# Fitting a nanobody to a helical Nocardia protein

A tryptophan stands out among the alanines, leucines and threonines on one helical face of a WXG100 family type VII secretion target from Nocardia. That face is the site for our binder, a 114-residue nanobody. All structures here are computed, and every reported effect on binding comes from calculation rather than experiment.

Target sequence: MGGGADSFAVDIAALRIAAATLRDSAESLRLQARRIDEHMFGIGNDEAGRNYAEHGMSVHRGLEHLAGWLRDWATATATTASGLDTAVTEYERTDRERAEQTPR

Starting nanobody: QVQLVESGGGLVQAGGSLRLSCAASGSISNFLYVGWYRQAPGKQRELVAAIVLSRIIIYADSVKGRFTLSRDNAKNTVYLQMNSLKPEDTAVYYCNVLDRRQYWGQGTQVTVSS

A model of the two together, with the target as the first chain:
């Protein structure tokens, strides 16, 4: 019924890896948002795209939205990774305390 | 390439229930992480519930006891059953998947009226 609980300690290392993978994914999203920011900077230089006036403004707004979207996901993902690491740490502490409380 | 299709959002009165669905174009048992996030206007996107390593289910404290995450591997679908809904549950809900990169749907609106 709740049979997964007894094997949970075996999964500690895997949970740490999952948290690290989530954190790496968050960093990748932040990097892509920065690349978008750099692209927008290039578009806007010289009051950019007078030859692209109509489309330059529309593209700029779209890129701002995309970069914001990616940063929101990066933040949410990083927060999740931190929460998972905290949960794993509490499992490790509780498990150690239980083991140290060997019958008197 | 993973495609995610969310459904099940809508308008419901406080105390009501909704079930959200996220259908994936790949086997959901192979993903490192499958879950739901939500974002209310002016708020940060926050985790609601997730299945990690196809085995461990985690919930945000604000939804424990009211929301239940489940999956149907035959349909490659993850469900979020939302009971005892409150106005503060109003948000756009996003399905999110991680294998080697993140994939997400476009979101489904949930509105809980008082």
């Amino acid at each position: 019924m709740g049979g997964g609980a007894d094997s949970f300690a075996v999964d500690i290392a895997a949970l740490r890896i999952a948290a690290a993978t989530l954190r790496d994914s968050a960093e990748s999203l932040r990097l892509q948002a920065r690349r978008i920011d750099e692209h927008m900077f290039g578009i806007g230089n010289d009051e950019a795209g007078r030859n692209y006036a109509e489309h330059g403004m529309s593209v700029h707004r779209g890129l701002e939205h995309l970069a914001g979207w990616l940063r929101d996901w990066a933040t949410a993902t990083a927060t999740t990774a931190s929460g998972l690491d905290t949960a794993v740490t509490e499992y490790e502490r509780t498990d150690r305390e239980r083991a140290e409380q060997t019958p008197r | 390439q993973v495609q995610l299709v969310e459904s099940g959002g809508g308008l419901v009165q406080a105390g009501g229930s909704l079930r959200l669905s996220c259908a994936a174009s790949g086997s959901i048992s192979n993903f490192l992480y499958v879950g739901w996030y939500r974002q209310a206007p002016g708020k940060q996107r926050e985790l609601v519930a997730a299945i990690v390593l196809s085995r461990i289910i985690i919930y945000a404290d604000s939804v424990k006891g009211r929301f239940t995450l489940s999956r149907d591997n035959a349909k490659n679908t993850v469900y979020l059953q939302m009971n005892s809904l409150k106005p503060e549950d109003t948000a756009v809900y996003y399905c999110n998947v991680l294998d080697r990169r993140q994939y997400w749907g476009q979101g489904t609106q949930v509105t809980v009226s008082s």

Numbering runs sequentially along each chain, without an antibody scheme. The tryptophan is target Trp73, and the binder meets it with framework residues Tyr37, Arg45, Tyr94 and Trp104, plus Asn96 in CDR3. Every substitution below is in the binder.

## L53M + R55L + N96M

In CDR2, Leu53 rests on target Ala14 and Leu15, and Arg55 forms a salt bridge with target Asp11. Asn96 touches target Trp73. Does predicted binding go down when all three change?

Yes, steeply, and no reliable pose emerges. Leucine cannot keep the salt bridge, but any of the three substitutions could be responsible. The starting design stays.

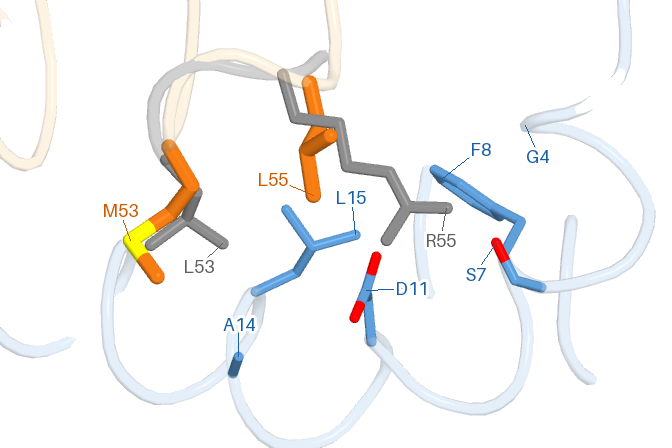
L53M and R55L laid onto the earlier pose near target Asp11, Ala14 and Leu15, with old side chains gray, new ones orange and target residues blue. Here and below, any dashes link polar atoms that lie close in one sampled model; the text goes by what most predictions agree on, which may be fewer bonds.

## I56M

CDR2's Ile56 lies against target Leu15. What does methionine do to engagement?

Engagement is predicted to strengthen. Met56 keeps Leu15 and adds target Ala87, probably because its longer, flexible side chain reaches across to the neighbouring helix. This becomes the best design so far.

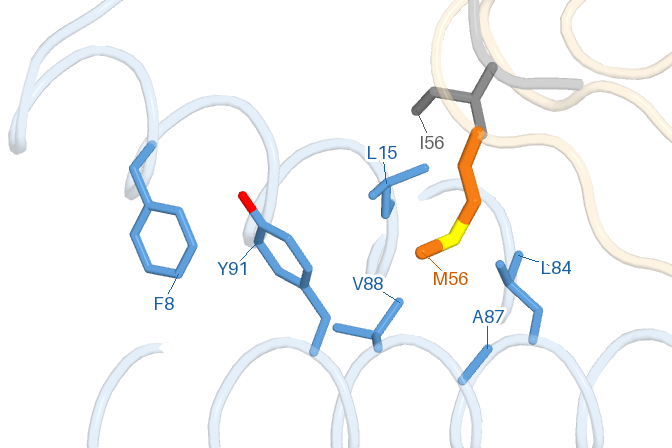
I56M with target Leu15, Leu84 and Ala87.

## L32K + M56E

Leu32 in CDR1 covers target Ala18 and Thr21, while Met56 spans target Leu15 and Ala87. What follows from charging both positions?

Decline, and the predicted drop is large, with no dependable pose. Burying charges against largely nonpolar surfaces is a plausible cost, though the two effects cannot be separated. Both substitutions are dropped.

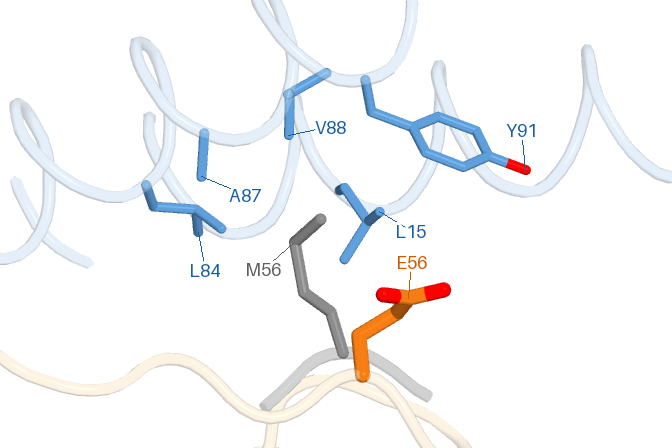
M56E laid onto the earlier pose near target Leu15 and Ala87.

## Y33L + L53V

Tyr33 in CDR1 contacts target Leu22 and Thr80. Leu53 now touches target Ala14, Leu15 and Ala18. How would you sum up the effect of shrinking both?

Predicted binding is enhanced. Leu33 keeps only Leu22, Val53 keeps Ala14 and Leu15, and binder Gln39 gains a hydrogen bond to target Asp72. Less bulk may let the nanobody settle differently, but neither substitution can claim the credit alone. Both carry forward.

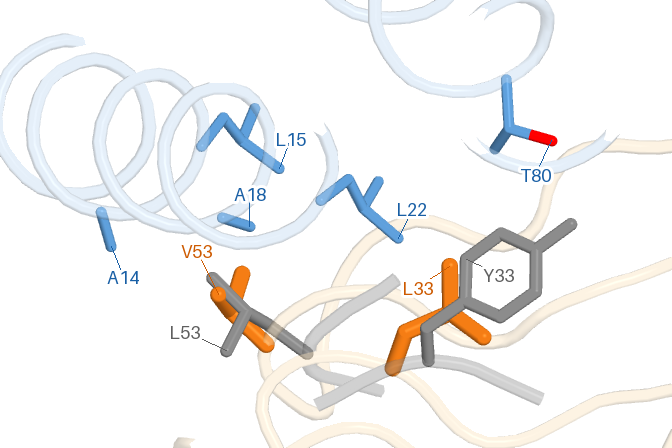
Y33L and L53V with target Ala14, Leu15, Leu22 and Thr80.

## V52P + N96I

Val52 in CDR2 sits against target Leu15 and Leu84, and Asn96 against target Trp73. Does this pair improve recognition?

No, modelled recognition is much worse, and the binder finds no convincing placement. Proline may distort the start of CDR2, or branched isoleucine may fit badly beside the tryptophan. Neither is kept.

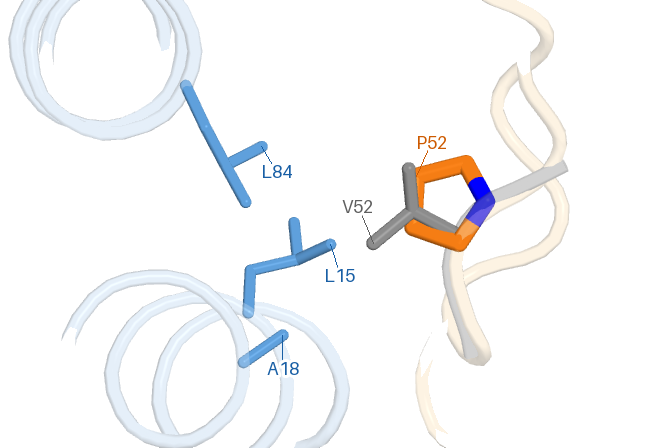
V52P laid onto the earlier pose near target Leu15 and Leu84.

## L32P + L98P

Leu32 touches target Ala18 and Thr21, and CDR3's Leu98 touches target Thr21 and Leu22. Does binding fall with proline at both?

Yes, it is predicted to fall sharply, leaving no trustworthy pose. Proline restricts the backbone and lacks leucine's reach, so either loop could lose its fit. Both leucines stay.

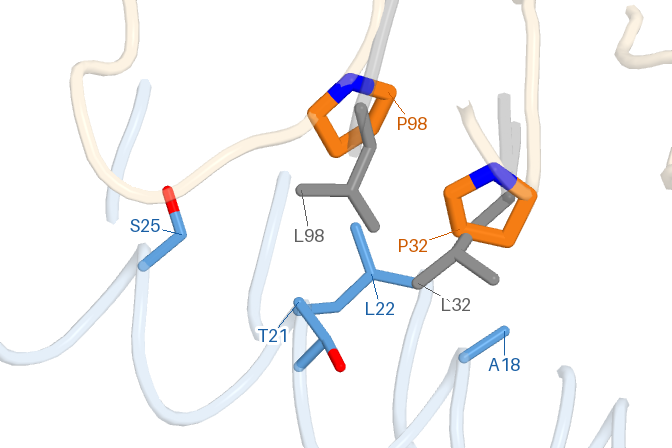
L32P and L98P laid onto the earlier pose near target Ala18, Thr21 and Leu22.

## L98N

Now Leu98 changes alone, over target Thr21 and Leu22. What would you expect from asparagine?

Much weaker engagement is predicted, with no credible pose. Asparagine is roughly leucine's shape but polar, which suggests that this spot needs a hydrophobic contact. The variant is set aside.

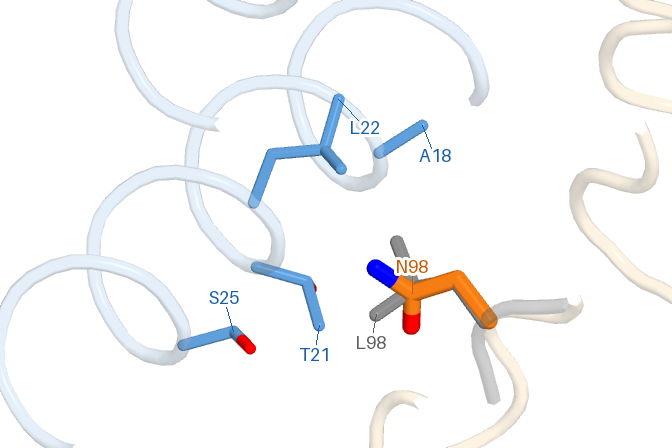
L98N laid onto the earlier pose near target Thr21 and Leu22.

## V53L + L98I + D99V

Val53 contacts target Ala14 and Leu15, Leu98 contacts target Thr21 and Leu22, and its neighbour Asp99 just grazes Thr21. Which word describes this variant?

Decline, by prediction, though a pose survives. Leu53 regains target Ala18, but Ile98 only brushes target Leu22, Ser25 and Thr77, and Val99 makes no lasting contact. Elsewhere, binder Leu32, Met56 and Gln102 gain contacts, while Gln39 loses its hydrogen bond and Trp104 loses target Leu29. Isoleucine's earlier branch may suit position 98 poorly, although it is not tested alone. None of the three is kept.

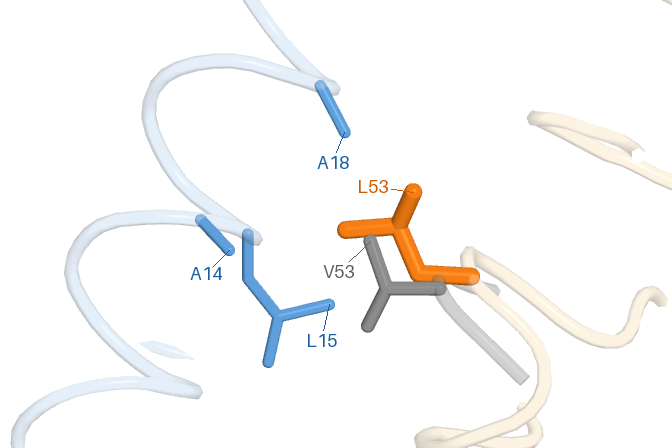
V53L with target Ala14, Leu15 and Ala18.

## L98D

Leu98, still on target Thr21 and Leu22, becomes aspartate. How does binding fare?

Computed binding is greatly reduced, and the pose becomes uncertain. A carboxylate probably pays heavily to shed water beside Leu22, in line with the asparagine result. Leucine remains.

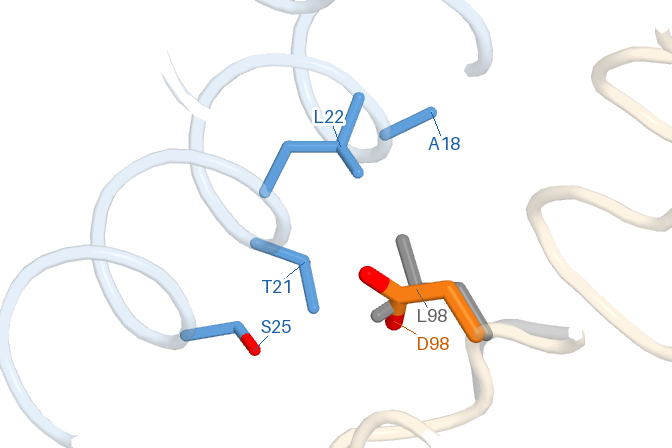
L98D laid onto the earlier pose near target Thr21 and Leu22.

## L98F + Q102E

Leu98 covers target Thr21 and Leu22, while CDR3's Gln102 hydrogen-bonds to target Ser25 and Thr77. Do phenylalanine and glutamate improve recognition?

No, predicted recognition worsens greatly, without a reliable pose. The ring may be too bulky, and glutamate replaces an amide's hydrogen-bond donor with a charge. Either could explain the loss, and both are discarded.

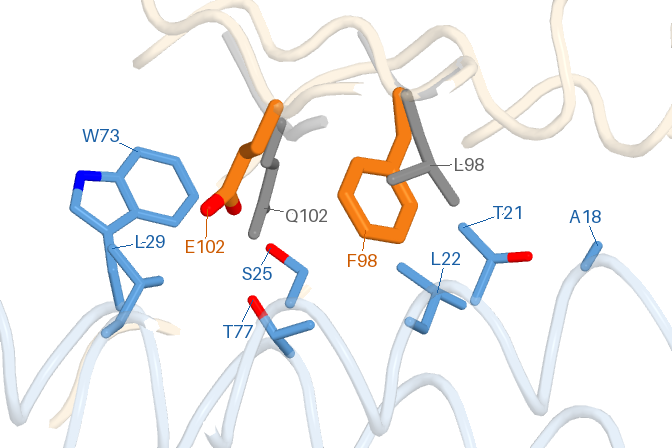
L98F and Q102E laid onto the earlier pose near target Thr21, Leu22, Ser25 and Thr77.

## L32F + R55S + L98F

Leu32 and Leu98 share target Thr21, and reach target Ala18 and Leu22 respectively. Arg55 pairs with target Asp11 and hydrogen-bonds to target Ser7. Does binding go down here?

Yes, far down in the prediction, with no clear placement. Two rings may crowd the same stretch of helix, and serine cannot form the salt bridge. The best design so far is unchanged.

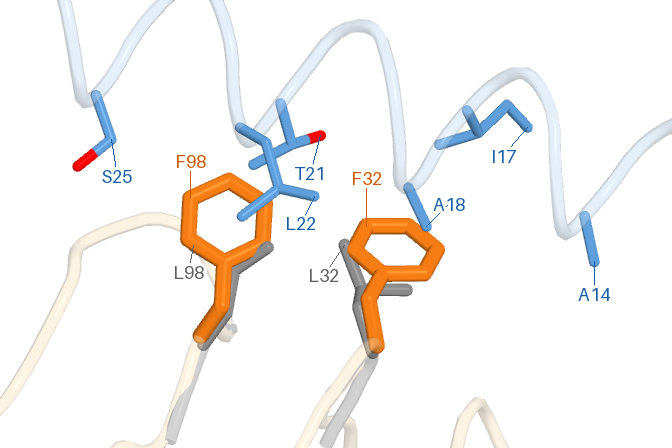
L32F and L98F laid onto the earlier pose near target Ala18, Thr21 and Leu22.

## L33I + Q102E

Leu33 rests on target Leu22, and Gln102 bonds to target Ser25 and Thr77. What happens to engagement?

It is expected to be far weaker, and no dependable pose appears. Q102E has now featured in two large losses, which casts suspicion on the charge without clearing isoleucine. Neither carries forward.

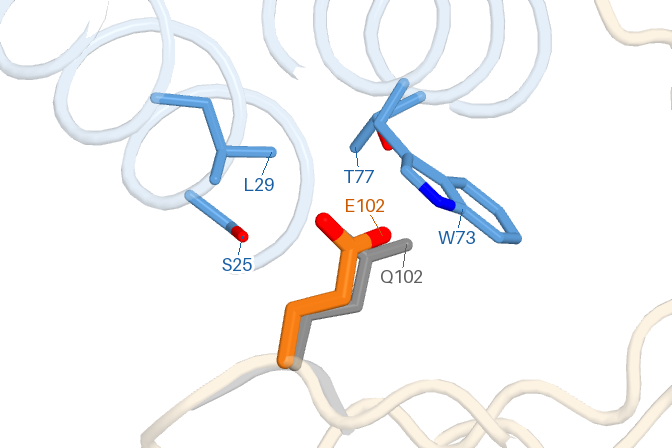
Q102E laid onto the earlier pose near target Ser25 and Thr77.

## L32V + V53G + N96F

Leu32 touches target Ala18 and Thr21, Val53 touches target Ala14 and Leu15, and Asn96 touches target Trp73. With two side chains shrinking and one growing, what is the verdict?

Improvement, as modelled. Phe96 contacts target Leu22 and Thr77 as well as Trp73, Val32 shifts to target Ile17 and Ala18, and Gly53 hardly meets Ala14. Binder Val52 trades target Leu84 for Ala14, Met56 takes over from Arg55 against target Asp11, and Gln39 loses its hydrogen bond.

The ring plausibly fills space between the helices while the smaller residues ease the fit, but the three are only tested together. This is now the best design so far.

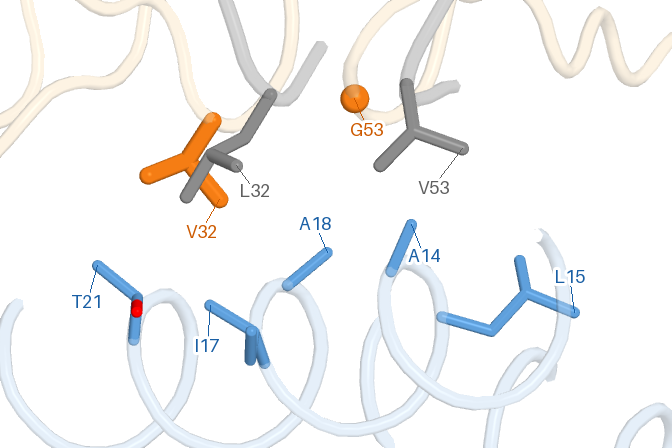
L32V and V53G with target Ala14, Ile17, Ala18 and Thr21.

## V32A + V52P + L98Y

Val32 contacts target Ile17 and Ala18, Val52 contacts target Ala14 and Leu15, and Leu98 contacts target Thr21 and Leu22. What is the net effect?

Predicted binding is much reduced, with no convincing pose. Alanine offers less surface, proline constrains CDR2 and tyrosine adds bulk, so several causes are possible. All three are dropped.

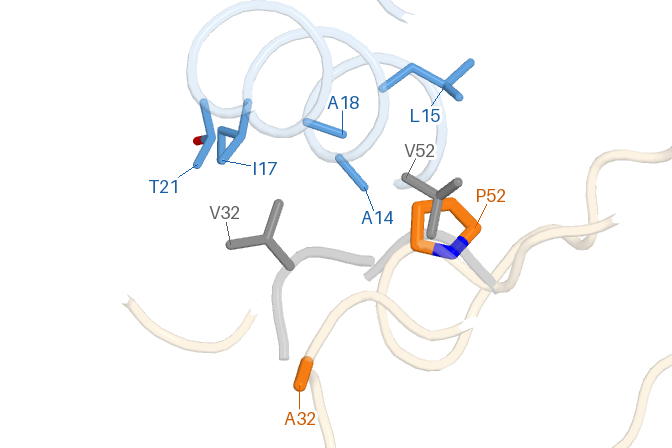
V32A and V52P laid onto the earlier pose near target Ala14, Leu15, Ile17 and Ala18.

## L33V + R55Y

By now Leu33 only skims target Ala18 and Leu22, and Arg55 has no stable target contact. Does changing them improve recognition?

No, computed recognition is far worse. The nanobody takes a different pose, with Val33 on target Ile36 and Leu66 and Tyr55 grazing target Leu29. The old residues' sparse contacts do not explain so large a change. Neither substitution is kept.

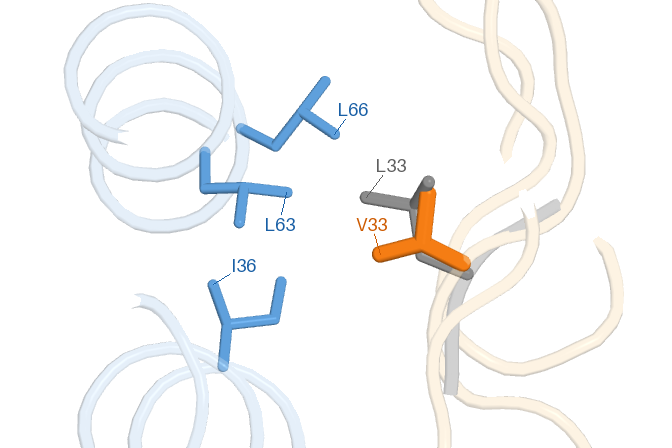
L33V with target Ile36 and Leu66, the old binder laid onto the new pose.

## V52W + I58M + Q102S

Val52 lies on target Ala14 and Leu15, CDR2's Ile58 lightly touches target Leu84, and Gln102 bonds to target Ser25 and Thr77. Does binding drop?

Yes, a large drop is predicted, with no trustworthy pose. Tryptophan may overfill valine's place, and serine may be too short to reach both partners; methionine's part is unclear. The variant is set aside.

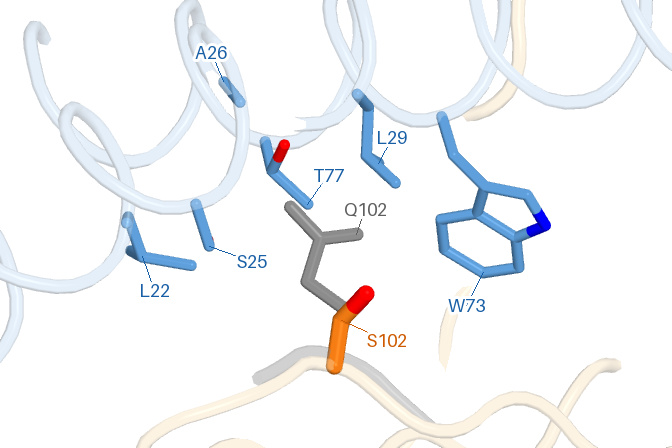
Q102S laid onto the earlier pose near target Ser25 and Thr77.

## What this target wants

The best design overall carries L32V + Y33L + L53G + I56M + N96F. It has a confidently modelled interface and is predicted to bind far better than the start.

Its sequence: QVQLVESGGGLVQAGGSLRLSCAASGSISNFVLVGWYRQAPGKQRELVAAIVGSRMIIYADSVKGRFTLSRDNAKNTVYLQMNSLKPEDTAVYYCFVLDRRQYWGQGTQVTVSS

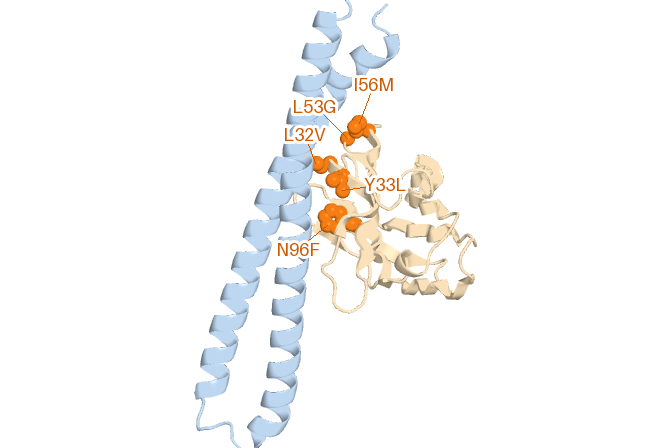
The whole final complex, with the target pale blue, the binder pale orange and side chains that differ from the start as orange spheres.

The predictions favor a largely hydrophobic surface around target Trp73. Binder Tyr37, Arg45, Tyr94 and Trp104, never varied here, surround it and reach target Trp69 and Ala76 between them, with Tyr37 also hydrogen-bonding to target Thr80. Phenylalanine at binder position 96 extends this cluster to target Leu22.

Along the target helix from Asp11 to Leu22, the predictions favor modest aliphatic side chains: valine at binder positions 32 and 52, flexible methionine at 56 and leucine at 98. Position 53 can do without a side chain. The single-substitution evidence supports Met56 and Leu98 most directly. At position 102, neutral glutamine suits target Ser25 and Thr77.

The predictions argue against polar or charged residues at binder position 98. Less certainly, because these changes come in combinations, they also disfavor aromatic rings at 32, 52 or 98, prolines at those positions, charges at 32 or 56, and replacing Gln102.